A binder for this site had to cover exposed aromatic side chains while also satisfying the backbone of a glycine-rich loop and accommodating nearby charges of both signs. The target was a deazaflavin-dependent oxidoreductase of the nitroreductase family from Nocardioides sp., and the binder was a 112-residue nanobody. Every structure, gain, loss and tie described here was computed rather than measured.

Target sequence: MGTDSVCYLTTTGRRSGRPHRIEIWFLERGDAVYLFSGGGERSDWVRNLQREPHVDLELPGRPSQRYSASVVKDADDGLRREMDVKYYATDPGEHITEWARDSTVVRLTPLA

Starting nanobody: EVQLVESGGGLVQAGGSLRLSCVASGISIKGFLMAWYRQPPGNERDWVATIVDSYTRYADSVKGRFTVSRDNAKNTLYLQMNSLEPEDTATYYCWDHDSGIWGQGTLVTVSS

Numbering is sequential along each chain and follows no antibody scheme. Residues belong to the binder unless marked as the target's.

At the start, CDR1 placed F32 against target G38 and G39, and L33 against target W25, Y88 and W99. In CDR2, V52 also met target Y88 and W99. In CDR3, H97 hydrogen-bonded to the backbone of target W25, and D98 to the loop around target G38. Each step applied replacements to the reference, meaning the best design so far, initially this one.

## Step 1: I51V/S99T

The affinity of I51V/S99T was estimated to be lower than that of the reference. I51 had made no stable target contact, and S99 had only grazed target I22, yet the variant could not be placed reliably. Such sparse contacts did not explain the loss.

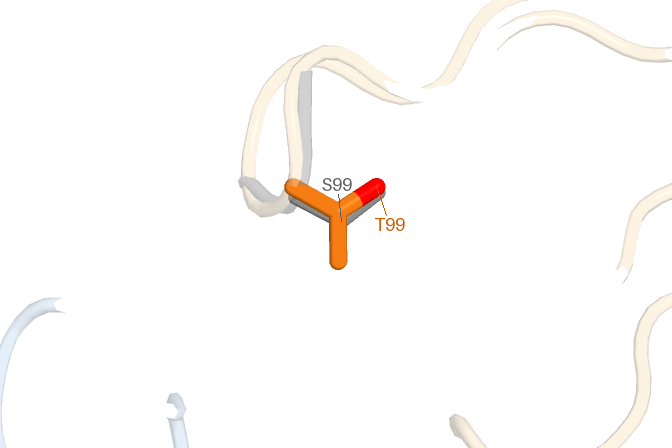
S99T laid onto the earlier pose, with the old side chain gray and the new one orange; target residues, blue in other close-ups, are too distant to appear. Dashes in these pictures mark polar contacts in a single prediction; the text follows the consensus of the predictions, so the two can differ.

## Step 2: V52P/G100D

V52P/G100D left the nanobody a weaker predicted binder, with an uncertain binding position. V52 had rested against target Y88 and W99, while G100 had brushed target I22 and E23. Proline may have distorted CDR2, or aspartate may have been repelled by target E23. The starting design remained the reference.

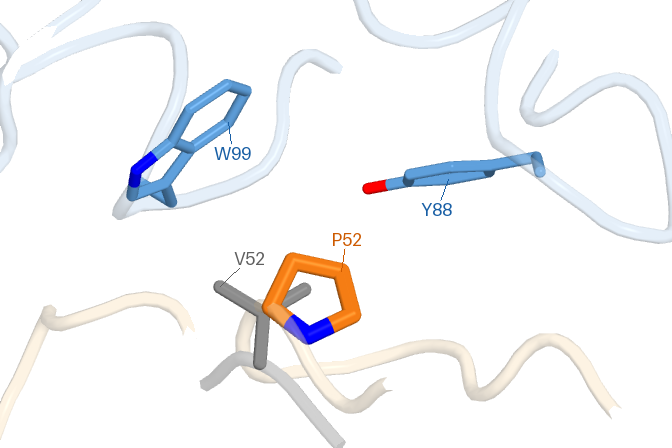
V52P beside target Y88 and W99.

## Step 3: K30R/S54H

Benchmarked against the reference, K30R/S54H ranked higher for predicted binding, and both replacements were carried forward. Neither position held a steady target contact before or after. R57 gained packing against target Y87, so the benefit may have been indirect.

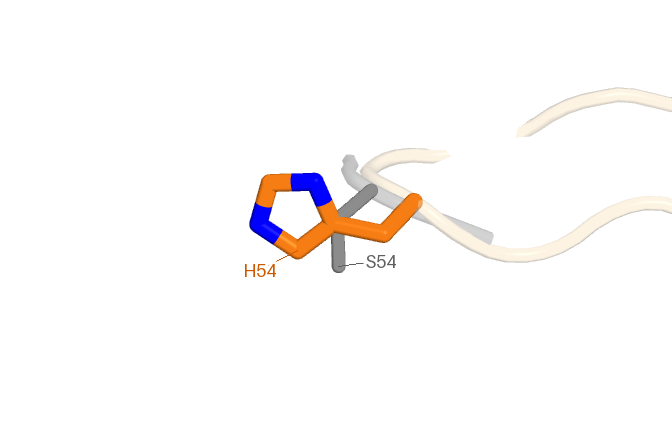
S54H, with no target residue near enough to show.

## Step 4: F32Y/S99N/G100S

F32Y/S99N/G100S was modelled as a worse binder than the reference and was dropped. Y32 only skimmed target G38 and G39, where F32 had packed. N99 had no steady partner, and S100 settled against target I22. D98 traded hydrogen bonds to target S37 and S43 for bonding to target W99. No single replacement could be blamed.

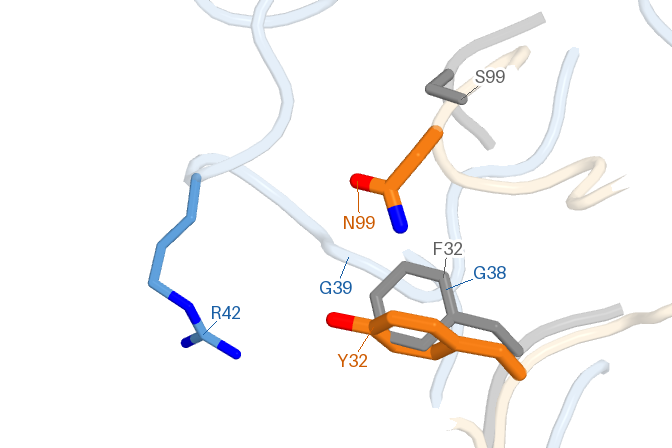
F32Y and S99N with target G38, G39 and R42.

## Step 5: L33Y/I51L

Upon L33Y/I51L, the complex was predicted to form far less readily, and the reference stood. L33 had lain against target W25 and W99, whereas I51 had hardly reached target Y88. The variant had no dependable placement. A larger, more polar tyrosine may have fitted poorly against the tryptophans, although I51L could also have contributed.

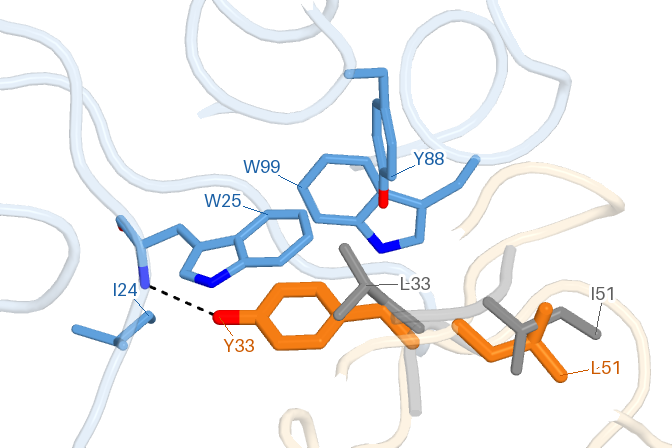
L33Y/I51L with target I24, W25, Y88 and W99.

## Step 6: L33F/V52Y/D53G

L33F/V52Y/D53G left predicted binding about equally good and was not adopted. The nanobody sat differently: F33 met target V6, E23 and W25, while Y52 met target M1 and W25. Both positions had left target W99, and G53 lacked the bonds D53 had made to the backbone of target E98 and W99. The tie therefore compared different interfaces.

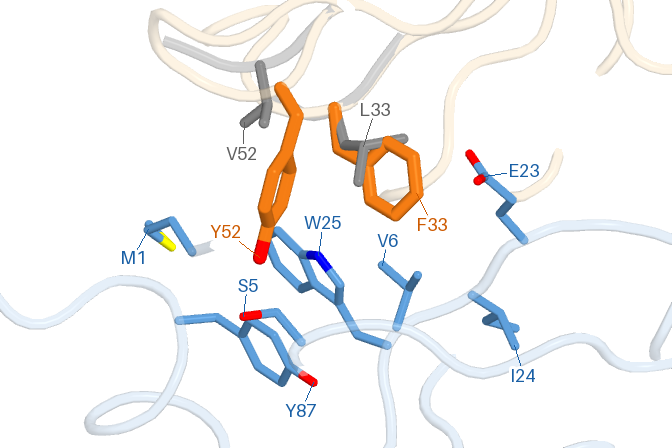
L33F and V52Y near target M1, V6, E23 and W25, with the old binder laid onto the new pose.

## Step 7: D98W/G100N

Engineered into the reference, D98W/G100N greatly loosened predicted binding and was discarded. D98 had hydrogen-bonded to target S37 and S43 and to the backbone of target G38 and G39. A small carboxylate suits hydroxyls and backbone amides, and bulky tryptophan probably could not substitute. With no credible complex, the effect of N100 was unclear.

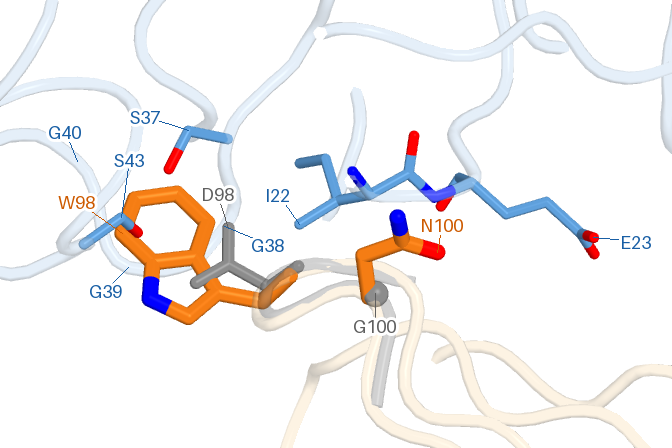
D98W/G100N laid onto the earlier pose, near target I22, E23, S37, G38 and S43.

## Step 8: V52Y/Y55E/S99N

The affinity of V52Y/Y55E/S99N was estimated to be far higher, and it became the reference. In a shifted pose, Y52 lay against target G38, E98, W99 and D102, hydrogen-bonding to target D102 and the backbone of target G38. Its ring plausibly bridged loop and helix in a way valine could not.

E55 kept the hydrogen bond to target H95 and added bonding to the backbone of target E98, despite their like charges. N99 made only glancing contacts. R30 and F32 reached target R42, while D53 lost its bonds to the target backbone. The gain belonged to the combination.

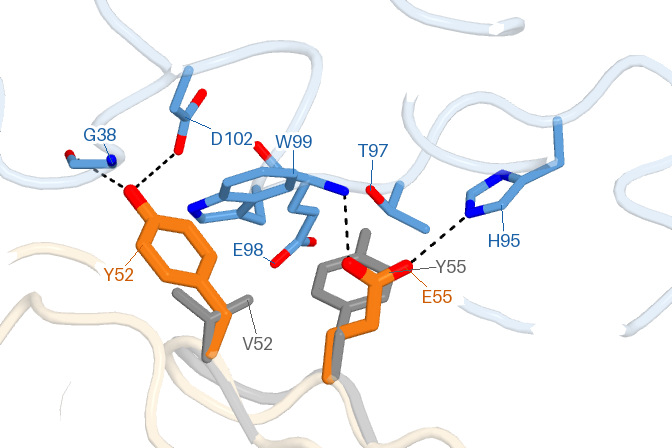
V52Y and Y55E near target G38, H95, E98, W99 and D102, with the old binder laid onto the new pose.

## Step 9: H97V/G100L

H97V/G100L made the nanobody a much weaker predicted binder, with no settled placement, and was dropped. H97 had fitted against target I24, W25 and W99 while bonding to the backbone of target W25. Valine has neither the ring nor its polar nitrogens, and leucine at 100 may also have crowded target I22 and E23.

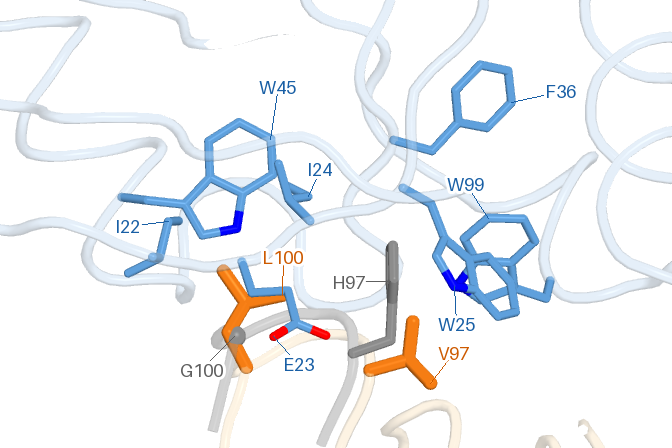
H97V/G100L with target I22, E23, I24, W25 and W99.

## Step 10: Y52G/E55S

Against the reference, Y52G/E55S ranked far lower for computed binding and was rejected. G52 offered only a backbone hydrogen bond to target Y88 in place of the ring's broad packing. S55 bonded to target E98 but no longer to target H95. Lost ring surface was a likely cause, though not an isolated one.

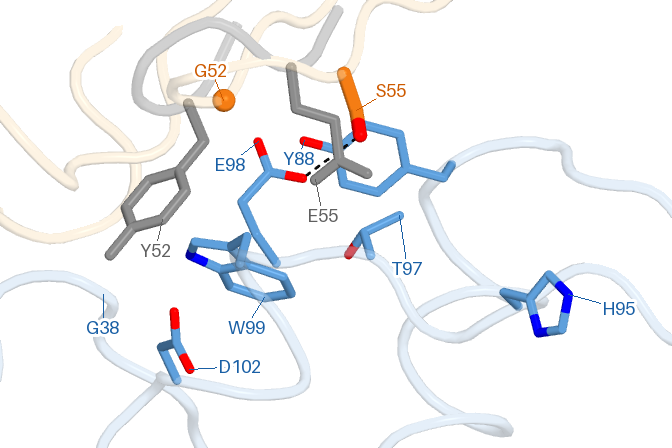
Y52G/E55S with target G38, Y88, H95, E98 and W99.

## Step 11: F32Y/Y52F

F32Y/Y52F was modelled as a better binder than the reference and took its place. Y32 kept the packing against target G39 and R42 and added a hydrogen bond to that arginine. F52 retained the tyrosine's packing partners without its hydrogen bonds, suggesting that the ring mattered more than the hydroxyl. N99 also gained a bond to target S43.

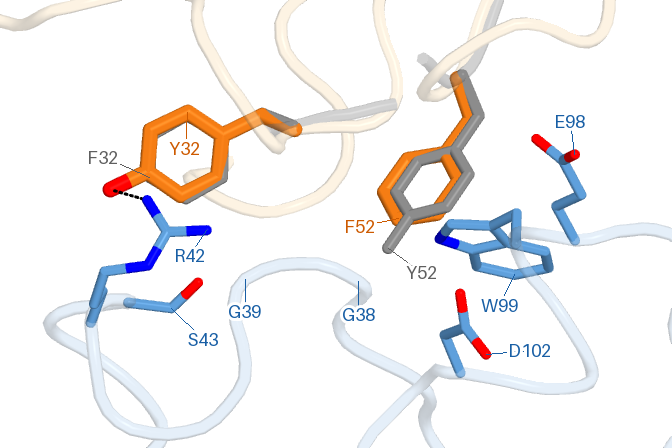
F32Y/Y52F with target G38, G39, R42, W99 and D102.

## Step 12: D53N/H54L

Upon D53N/H54L, the complex was expected to form far less readily, so the reference stayed. N53 exchanged an apparent repulsion from target E98 and D102 for a hydrogen bond to target E98. However, L54 lost the bond from its backbone to that glutamate, and E55 stopped packing against it. These mixed changes did not explain so large a loss.

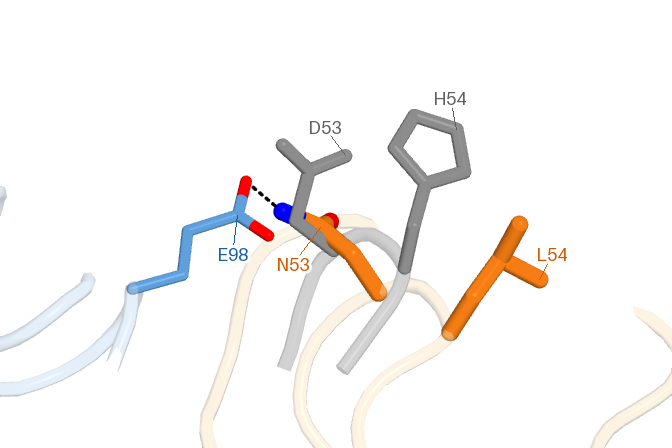
D53N/H54L beside target E98.

## Step 13: F52P/H54S

Built into the reference, F52P/H54S sharply loosened predicted binding and was not kept. No trustworthy pose emerged. Serine had already occupied position 54 in the starting design, so suspicion fell more on proline, which removed the ring lying against target G38, E98, W99 and D102 and constrained the backbone.

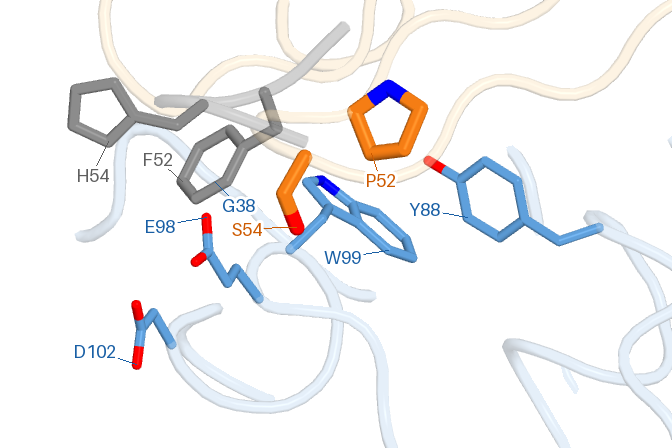
F52P/H54S with target G38, Y88, E98, W99 and D102.

## Step 14: Y32N/F52L

The affinity of Y32N/F52L was estimated to be far below that of the reference, which was retained. The variant's position was unresolved. Asparagine probably could not cover target G39 and R42 as tyrosine had, and leucine, though hydrophobic, lacked a flat face for the surface around target W99.

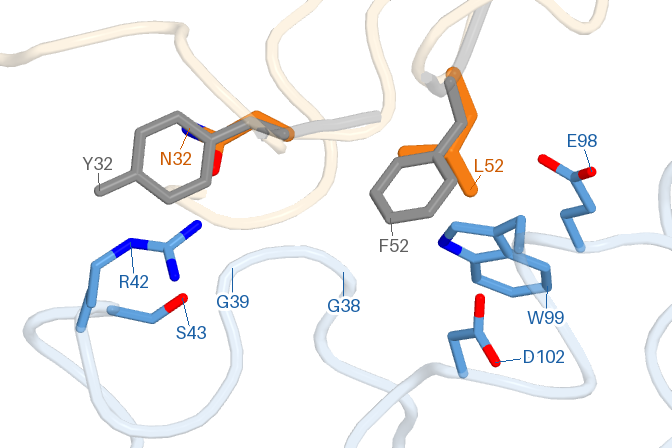
Y32N/F52L with target G38, G39, R42, W99 and D102.

## Step 15: D53Q/D98Y

D53Q/D98Y left a far weaker predicted binder that could not be positioned reliably, and it was discarded. D53 had merely sat near acidic target residues, whereas D98 had hydrogen-bonded to target G38, G39, S43, W45 and W99, partly through its own backbone. As in step 7, an aromatic side chain probably disrupted this network.

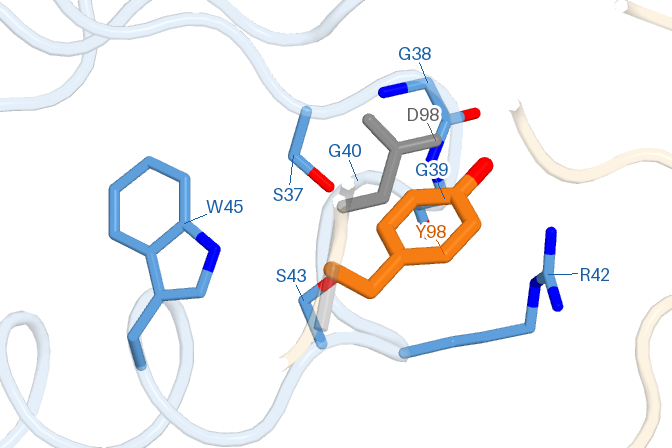
D98Y laid onto the earlier pose, near target S37, G38, G39, S43 and W45.

## Step 16: Y32L/F52T/H54S

Compared with the reference, Y32L/F52T/H54S ranked far lower for predicted binding and was dropped. L32 only brushed the target loop and lost the bond to target R42, while S54 scarcely reached target E98. T52 met target Y88 and W99, as the original valine had. Smaller side chains appeared to surrender the hold on the loop.

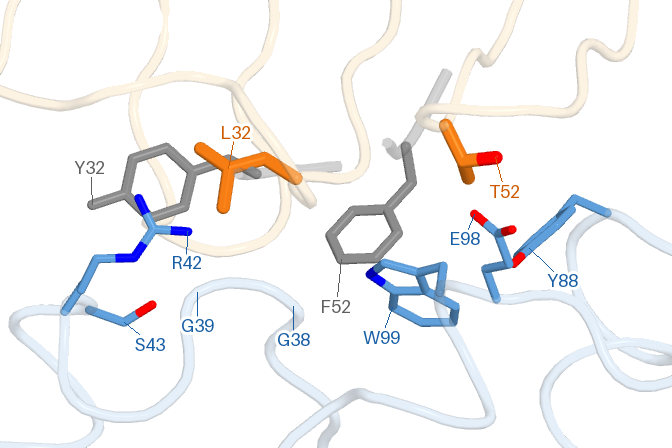
Y32L and F52T with target G38, G39, R42, Y88 and W99.

## Step 17: F52Y/G100V

F52Y/G100V was computed to be a much worse binder than the reference, lacked a convincing pose and was rejected. Y52 had fitted well in step 8, albeit alongside F32, which pointed toward G100V. Glycine had only grazed target I22 and E23, so its value may have lain in its small size or backbone freedom.

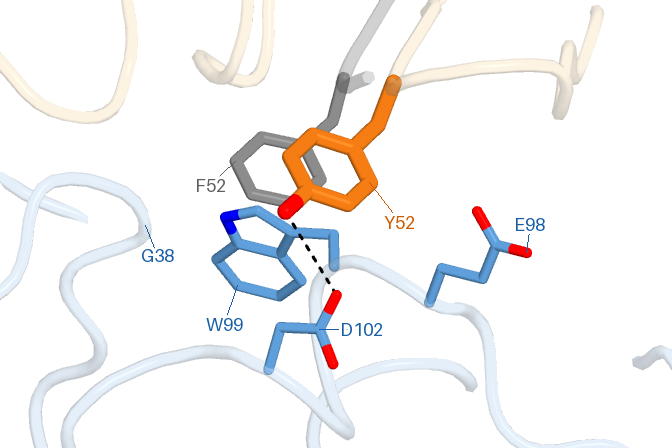
F52Y with target G38, E98, W99 and D102.

## Step 18: G31N/H54Q

Upon G31N/H54Q, the complex was predicted to form about as readily, and the reference was unchanged. N31 leaned against target R42 instead of bonding through its backbone, and Y32 also lost its bond to that arginine. Q54 gave up the backbone bond to target E98. These bonds seemed dispensable here, or were offset by the new packing.

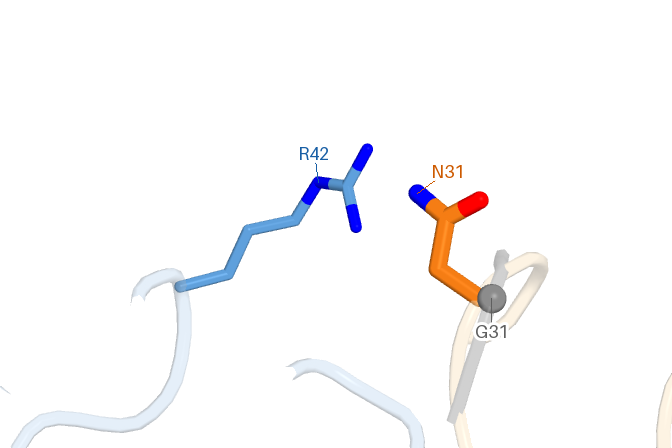
G31N beside target R42.

## Step 19: D53Y/D98N/G100P

Introduced into the reference, D53Y/D98N/G100P greatly loosened predicted binding, gave no well-defined complex and was dropped. N98 removed the charge facing the backbone of target G38 and G39, P100 restricted CDR3, and Y53 added bulk near target E98 and D102. Any of these could have been responsible.

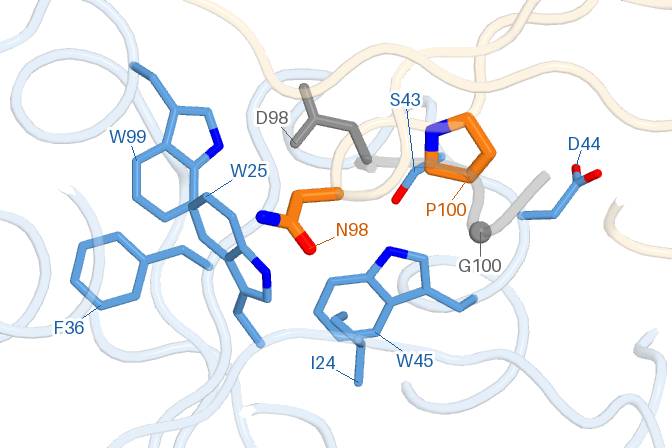
D98N and G100P with target I24, W25, S43, W45 and W99.

## The resulting design

The best design came from step 11 and carried K30R/F32Y/V52F/S54H/Y55E/S99N. It ranked far above the start for predicted binding, with a confidently modelled interface.

Final nanobody: EVQLVESGGGLVQAGGSLRLSCVASGISIRGYLMAWYRQPPGNERDWVATIFDHETRYADSVKGRFTVSRDNAKNTLYLQMNSLEPEDTATYYCWDHDNGIWGQGTLVTVSS

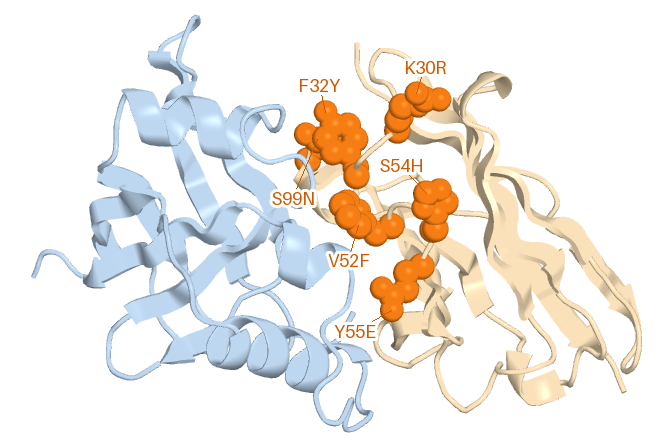
The whole final complex, with the target pale blue, the binder pale orange and side chains that differ from the start as orange spheres.

The predictions favored an aromatic ring at 52, spanning target G38 and the helix around target W99, with no need for a hydroxyl. They also favored a ring at 32 against target G39 and R42, with tyrosine in the best combination. L33, W95 and H97 covered target W25, while W47, T50 and R57 covered target Y88. The favored polar contacts came from a compact aspartate at 98 in the target's glycine-rich loop, E55 at target H95, N99 at target S43, and a salt bridge from framework R45 to target E23.

The predictions argued against proline at 52 or shrinking its ring, aromatic bulk at 98, tyrosine at 33 and valine at 97. Every variant that replaced G100 fared worse, and removing the apparent charge conflict at D53 never came with a gain. Because replacements always arrived in groups, these preferences remained inferences from combinations.